# Editing a minibinder against the serine-protein kinase RsbW

The site on RsbW, a serine-protein kinase from Saccharospirillaceae, posed a problem of mixed chemistry. Its helices and loops placed nonpolar side chains beside hydroxyl groups and charges of both signs, so a binder had to cover greasy surface while accommodating polar neighbours.

Target sequence: MNNGRVLMANHQGRYVIKLTGDVRMALCTTIDSCLNTMVHDNAFESVTVDLTEAEGIDSTSLGLLAKISRVATPKMGQIPLLISSHADITRIVESMGFRDRVYTMITQQDLTDASSLQEADLVPLDESTARARVLEAHKILMSLNENNRRAFKDLVECIENQIN

Starting minibinder, 92 residues: QEIEFTLEDLEEAFNGDEESSREFLRDVLRSAQRIIRSNDPDAVESMIEFLEDAIDYLENLDDDDKFYPREAFKDLLELLLFILEEYKRRNR

Backbone model:
């Protein structure tokens, strides 16, 4: 089992965010930091999410990928690309309602320069940030369809009540 | 209070209807909050053991038809485990 990692490349506003290994909640601050870098880049043109080396991905991380699409789509004028070639990962992403709604899913893309990927600076996760990011991620997933809403409603309600 | 939840309770909730699953999740979350407020290290450790066993149970299920409820339960339990382990680390 490999620890999760976040890598990012930027080619004059064309971003790639690559997730490798076991992608879990601990990476949510690092993923969100990558998104923040993109949002503040006036040269931004596109983002592609690459899951070809992901070995697992949890719902918090999926919610952050949905947040990336929510931010990127109006800037691009279309939903971004997601690359997934492992059947188990593809099934997980599809089960959350991502295909053709959040991302255009492809199995391979001829990306510009894989050697330009650099590991993102790790942003440590603490308890209060973990709660906030988990809440945000699952609210986004709930907004995608009724199955997600039912699956995560109780988690969101309990986190909201605990914060209050 | 130390023995609030068993794997049998999880199995019943996971295989029950949606309302039973929601009630169980609420009970686990309320219990976790209560345990943290009580500052009872034995209760914290017992809940961590339950959460670890529960996550293990869900990871080893062969039932792909229940992928969606299984993953939702697992994500909640993993969040709770993170919260309790962080609490335990701070209070060593």

All structures and binding effects described here were computed, and none is an experimental finding. Each candidate was made from the best design so far, called the template, and compared with it.

## Gln33Leu+Leu79Ile

Predicted annotation for Gln33Leu+Leu79Ile: affinity-neutral. In binder helix 4, Leu79 had rested against target Met25, Val134 and Ile159, whereas isoleucine met Val134 and Leu155. In helix 2, position 33 lost a marginal contact with target Gln162. One nonpolar arrangement seemed to substitute for another, and the template was unchanged.

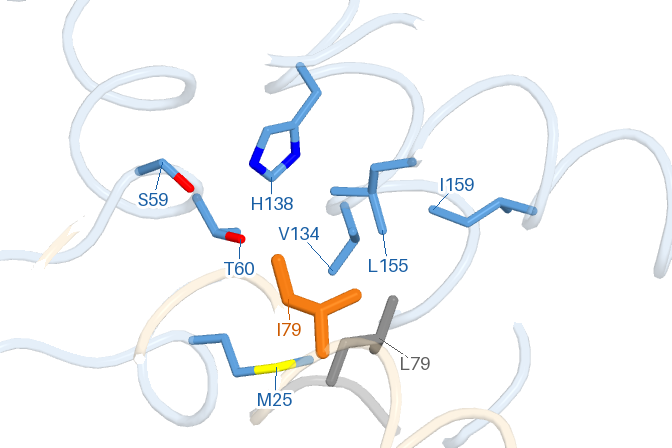
Leu79Ile, with the old side chain gray, the new one orange, and target residues including Met25, Val134, Leu155 and Ile159 blue. Only one of the repeated predictions is pictured each time, with dashes for its possible hydrogen bonds; the discussion ignores those that don't recur across predictions.

## Arg90Ser

The call for Arg90Ser was that predicted binding was flat. Serine removed a salt bridge between binder helix 4 and target Glu127, suggesting that this charge pair contributed little. The edit was not kept.

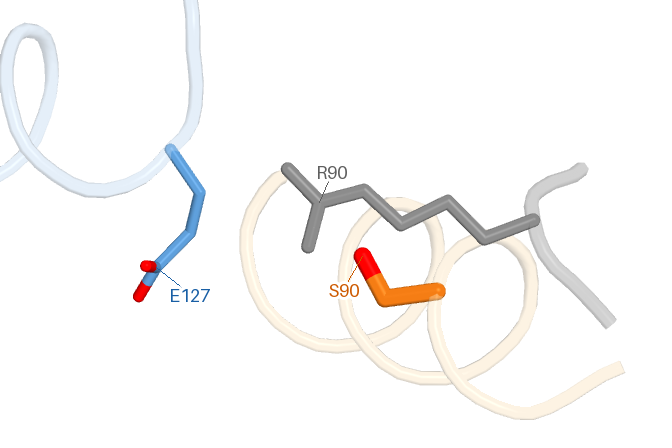
Arg90Ser beside target Glu127.

## Arg26Gly

Arg26Gly was evaluated next, and the candidate was predicted to bind about as tightly as the template, which stayed. Binder helix 2 lost a salt bridge to target Asp154, and glycine only grazed target Cys158. Binder Arg22 also paired with Asp154, perhaps making Arg26 dispensable.

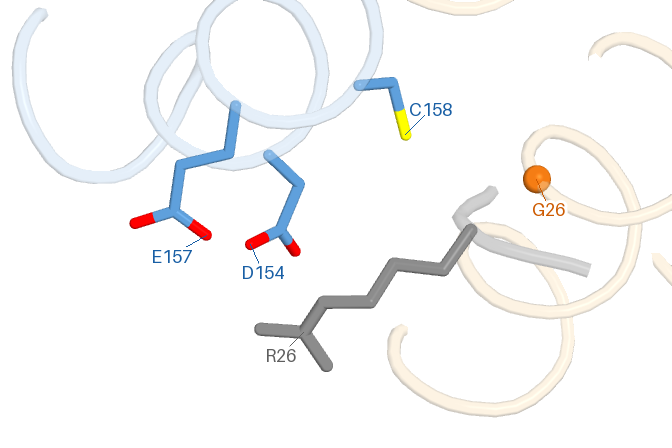
Arg26Gly with target Asp154, Glu157 and Cys158.

## Asp75Thr+Leu79Gln

Predicted annotation for Asp75Thr+Leu79Gln: affinity-neutral. In helix 4, threonine preserved a hydrogen bond to target Ser59 and lay against His138 and Leu155. Glutamine made only glancing contacts where leucine had packed, while binder Glu71 gained a hydrogen bond to the target Ser59 backbone. Gains may have offset losses, and neither edit was retained.

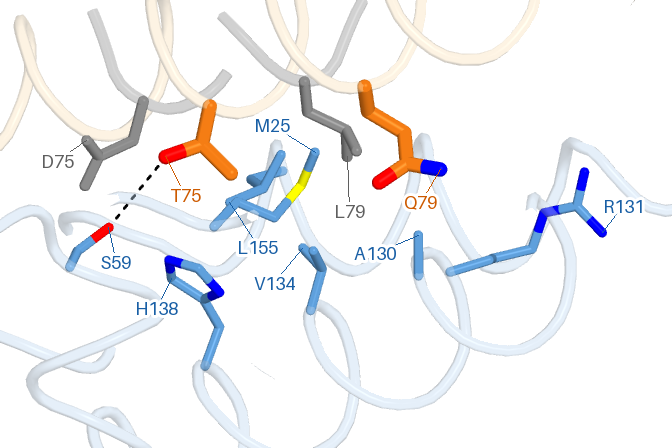
Asp75Thr+Leu79Gln with target Met25, Ser59, Val134, His138 and Leu155.

## Glu71Leu+Lys74Glu

The call for Glu71Leu+Lys74Glu was that predicted binding was up. Binder Lys74 had sat near the like charge of target Arg24, and glutamate turned that encounter into a salt bridge. Position 71, also in helix 4 and previously without a stable partner, now brushed target Ser59, Met96 and Phe152. Charge matching, added nonpolar surface or both could have helped. The pair entered the template.

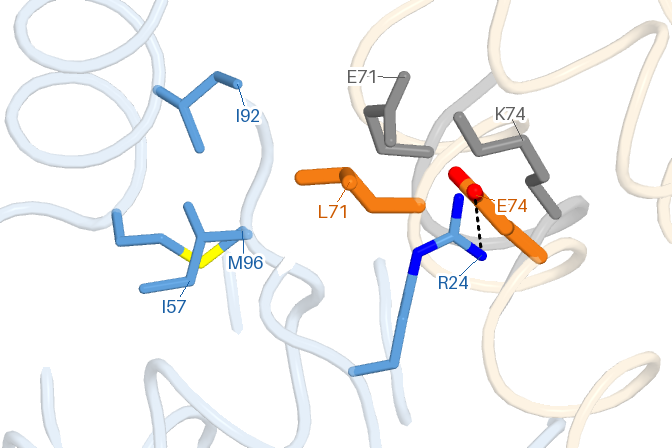
Glu71Leu+Lys74Glu with target Arg24, Ile57, Ile92 and Met96.

## Arg26Ser+Phe82Gln

When Arg26Ser+Phe82Gln was evaluated, the candidate was modelled as a looser binder than the template and was dropped. Phe82 in binder helix 4 had covered target Met25, Leu125, Asp126, Glu127 and Ala130. Glutamine merely skimmed part of that patch, position 26 lost its faint contact with target Asp154, and the binder shifted. Since Arg26 had been expendable earlier, loss of the aromatic ring was the likelier cause, though it was not tested alone.

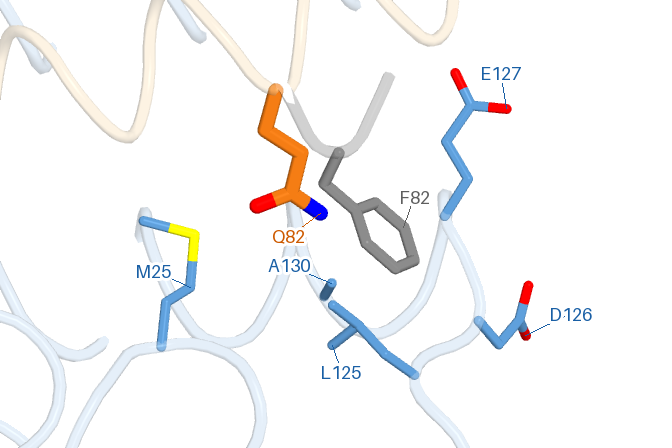
Phe82Gln with target Met25, Leu125, Asp126, Glu127 and Ala130.

## Glu86Arg

Predicted annotation for Glu86Arg: affinity-neutral. The helix 4 glutamate had made no lasting contact, whereas arginine hydrogen-bonded to the backbone of target Leu125. Such a bond competes with water and restrains a flexible side chain, which may have cancelled its benefit. The template stood.

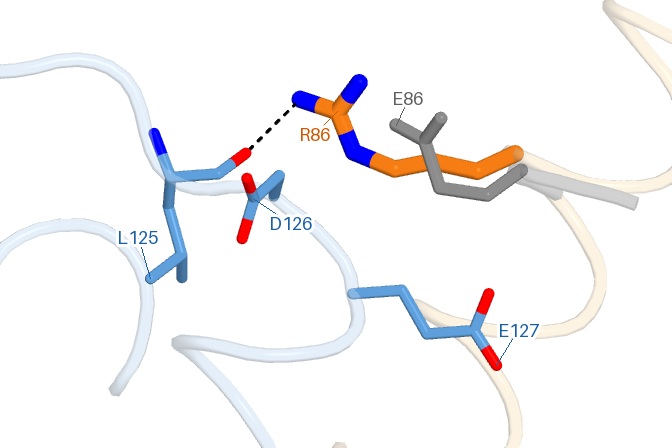
Glu86Arg with target Leu125, Asp126 and Glu127.

## Phe67Trp+Asp75Tyr

The call for Phe67Trp+Asp75Tyr was that predicted binding was down. Binder Asp75 had hydrogen-bonded to target Ser59, Thr60 and His138. Tyrosine instead bonded to the target Ile57 backbone and leaned on Asp58 and Ser59. Tryptophan lost the phenylalanine's contacts with target Ser95 and Met96, and the binder moved on the site. Either enlargement of helix 4 could have spoiled the fit, and both were discarded.

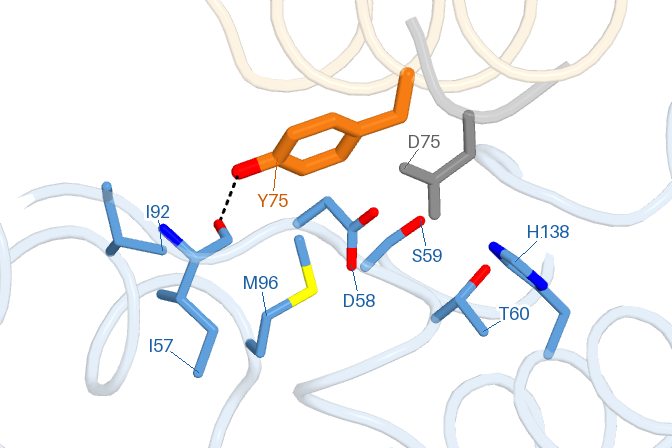
Asp75Tyr with target Ile57, Asp58, Ser59, Thr60 and His138.

## Tyr68Leu

Tyr68Leu was evaluated, and the candidate was predicted to bind far more tightly than the template. The helix 4 tyrosine had touched target Ala151 and hydrogen-bonded to the Ser95 backbone. Leucine gave up that bond, kept Ala151 and added packing against target Met96. A compact aliphatic group apparently suited this nonpolar pair better than a long, hydroxyl-tipped ring. This candidate became the template.

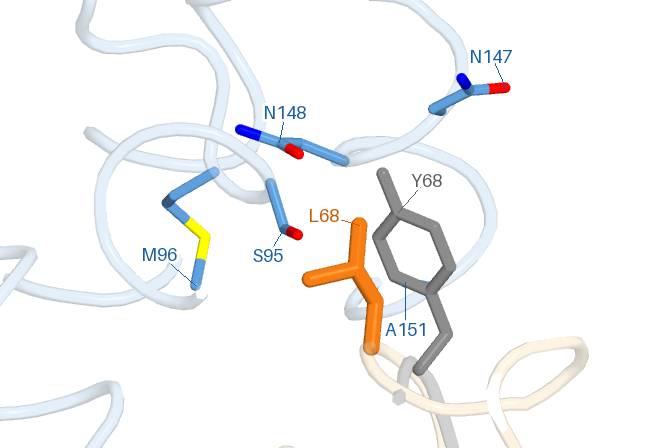
Tyr68Leu with target Ser95, Met96, Asn147, Asn148 and Ala151.

## Leu68Val+Leu71Met

Predicted annotation for Leu68Val+Leu71Met: affinity-reducing. Valine met target Ser95, Ala151 and Phe152 but no longer reached Met96. Methionine extended position 71 from target Ser59 to Asp58, Ile92 and Met96 as well, so broader contact was no guarantee of improvement. Valine's shorter reach and weaker helix preference, or methionine's flexibility, may have been responsible. Both leucines stayed.

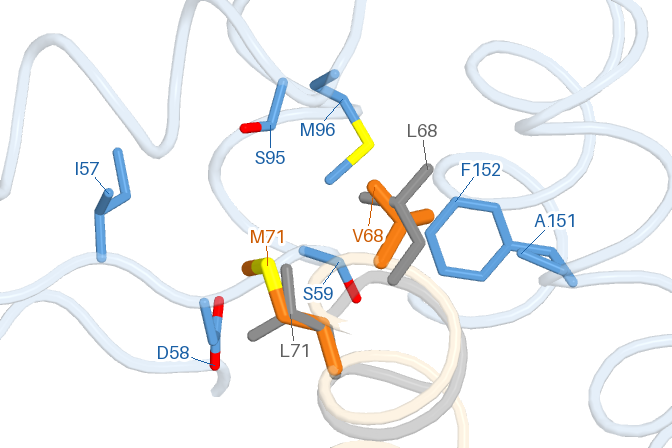
Leu68Val+Leu71Met with target Asp58, Ser59, Ser95, Met96, Ala151 and Phe152.

## Leu76Asn

The call for Leu76Asn was that predicted binding was sharply down. This helix 4 position still touched target Leu155, but the binder shifted and its Arg22 lost the salt bridge to target Asp154. An amide pressed against a hydrocarbon sheds water without gaining hydrogen bonds, a plausible source of the large penalty. Leucine was retained.

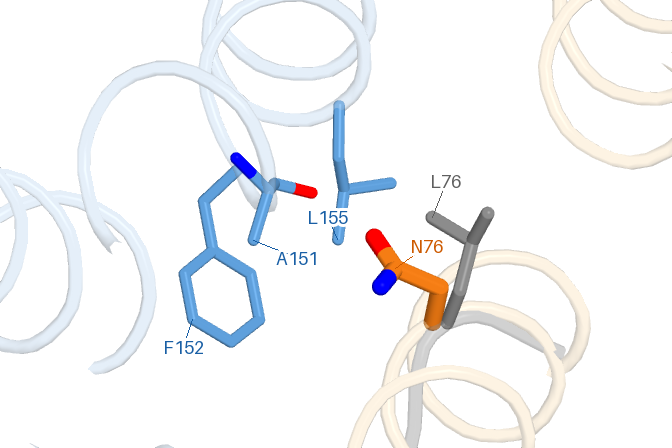
Leu76Asn, with the old binder laid onto the new pose, beside target Ala151, Phe152 and Leu155.

## Leu25Gly+Asp75Ala

On evaluation, Leu25Gly+Asp75Ala was expected to bind about as tightly as the template and was not adopted. Glycine removed a slight contact between binder helix 2 and target Cys158. Alanine erased the hydrogen bonds to target Ser59, Thr60 and His138, but also removed a negative charge near target Asp58. Those bonds may have done little more than repay the cost of placing a carboxylate there.

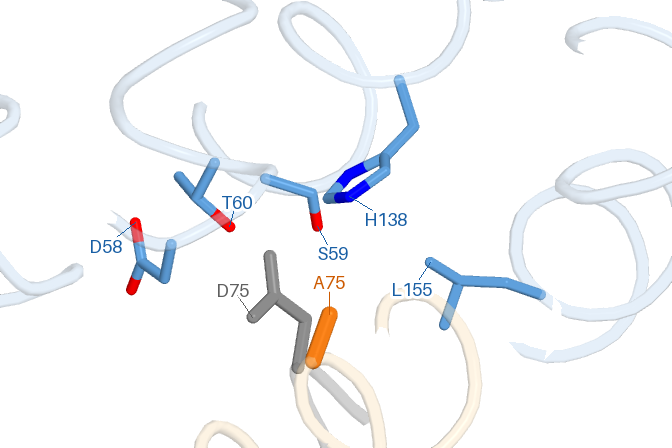
Asp75Ala with target Asp58, Ser59, Thr60, His138 and Leu155.

## Phe67Asp

Predicted annotation for Phe67Asp: affinity-reducing. The helix 4 ring had lain against target Ile92 and Ser95, whereas aspartate found no stable partner. Binder Asp63 also came near the like charge of target Asp88. Lost packing, possibly compounded by repulsion, was a reasonable explanation, and the edit was rejected.

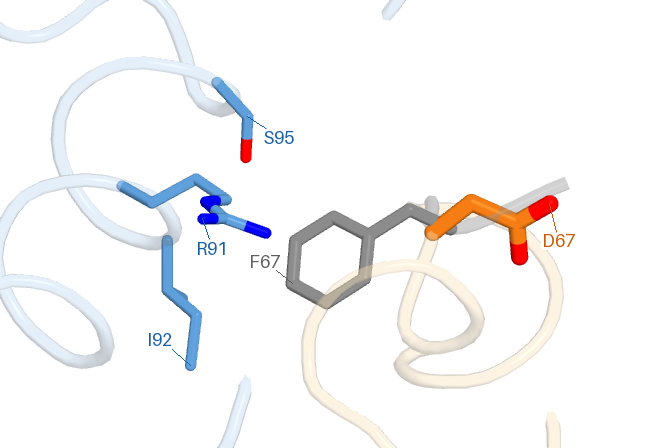
Phe67Asp with target Arg91, Ile92 and Ser95.

## Leu29Ala

The call for Leu29Ala was that predicted binding was up. In helix 2, leucine had contacted target Cys158 and Gln162, while alanine met Gln162 and Ile163. In helix 4, binder Leu76, Leu80 and Phe82 gained contacts with target Cys158, Ile163 and Glu127, respectively. The smaller side chain may have let both helices settle more snugly. The edit joined the template.

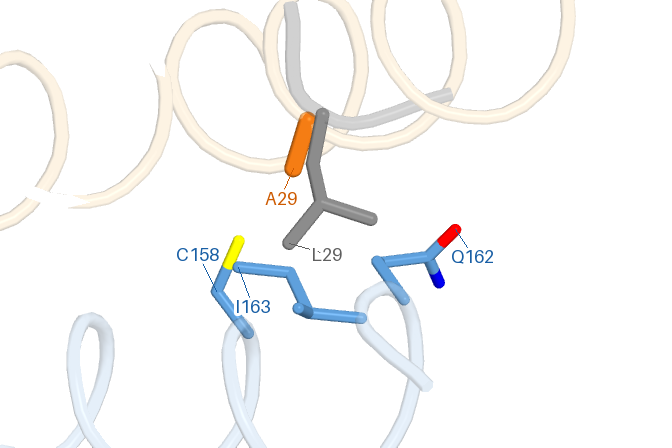
Leu29Ala with target Cys158, Gln162 and Ile163.

## Ala32Tyr

Ala32Tyr was evaluated, and the candidate was computed to bind more loosely than the template. The helix 2 alanine had made no persistent contact. Tyrosine reached target Ile163, but binder Ala29 and Gln33 both lost that residue. Despite new contacts with target Asp154 and Gln162 elsewhere, the ring seemed to displace a better arrangement, and it was not kept.

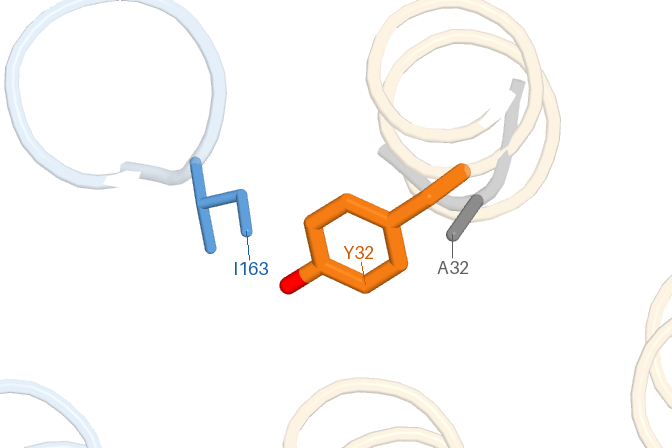
Ala32Tyr beside target Ile163.

## Gln33Phe

Predicted annotation for Gln33Phe: affinity-reducing. The helix 2 glutamine had rested on target Ile163 and hydrogen-bonded to the Asn164 backbone. Phenylalanine touched only target Gln162, and binder Ala29 again lost Ile163. The missing amide or the added bulk could have accounted for the decline. The template was left as it was.

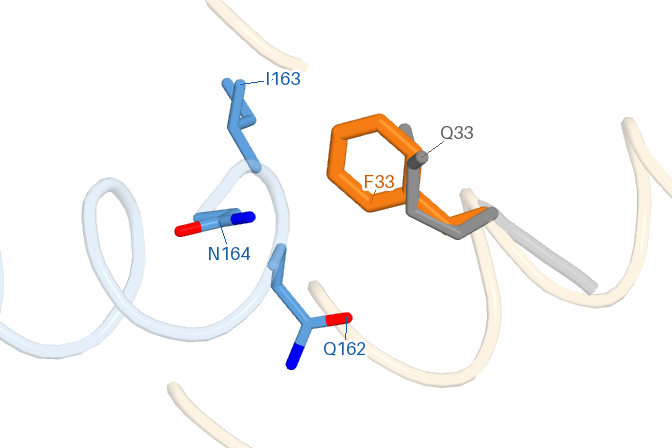
Gln33Phe with target Gln162, Ile163 and Asn164.

## Leu29Ala+Tyr68Leu+Glu71Leu+Lys74Glu

The best design carried these four edits. It was predicted to bind far better than the starting design, and its interface was modelled with confidence.

Final sequence: QEIEFTLEDLEEAFNGDEESSREFLRDVARSAQRIIRSNDPDAVESMIEFLEDAIDYLENLDDDDKFLPRLAFEDLLELLLFILEEYKRRNR

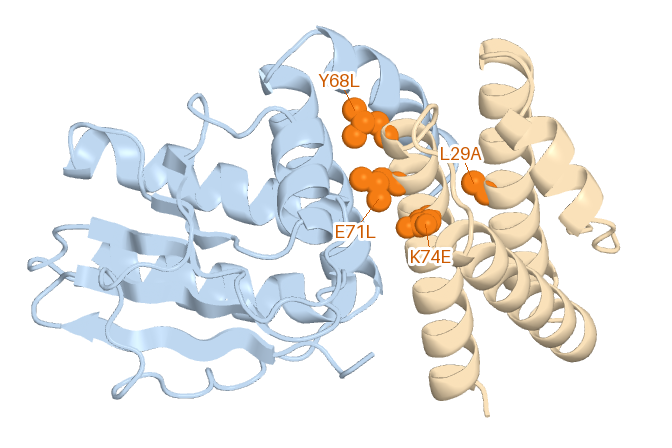
The final complex, with the target pale blue, the binder pale orange and side chains that differ from the start as orange spheres.

## What RsbW asked of a binder

The predictions favored a largely nonpolar face on binder helix 4. The clearest preferences were leucine at 68 against target Met96 and Ala151, leucine at 76 against target Leu155 and Cys158, and phenylalanine at 67 against target Ile92 and Ser95. Binder Phe82 and Leu71 were supported only by paired edits. So was Glu74, whose salt bridge was absent from the final model, where target Arg24 paired with binder Glu59 and Glu78. On helix 2, the predictions favored a small residue at 29 and 32 and glutamine at 33, near target Gln162 to Asn164.

Binder positions 26, 86 and 90 were tolerant, as were 75 and 79 in some paired edits, so an individual salt bridge or hydrogen bond was a poor guide to predicted affinity. The models disfavored polar replacements at 67, 76 and probably 82, aromatic rings at 32 and 33, and simultaneous enlargement of 67 and 75.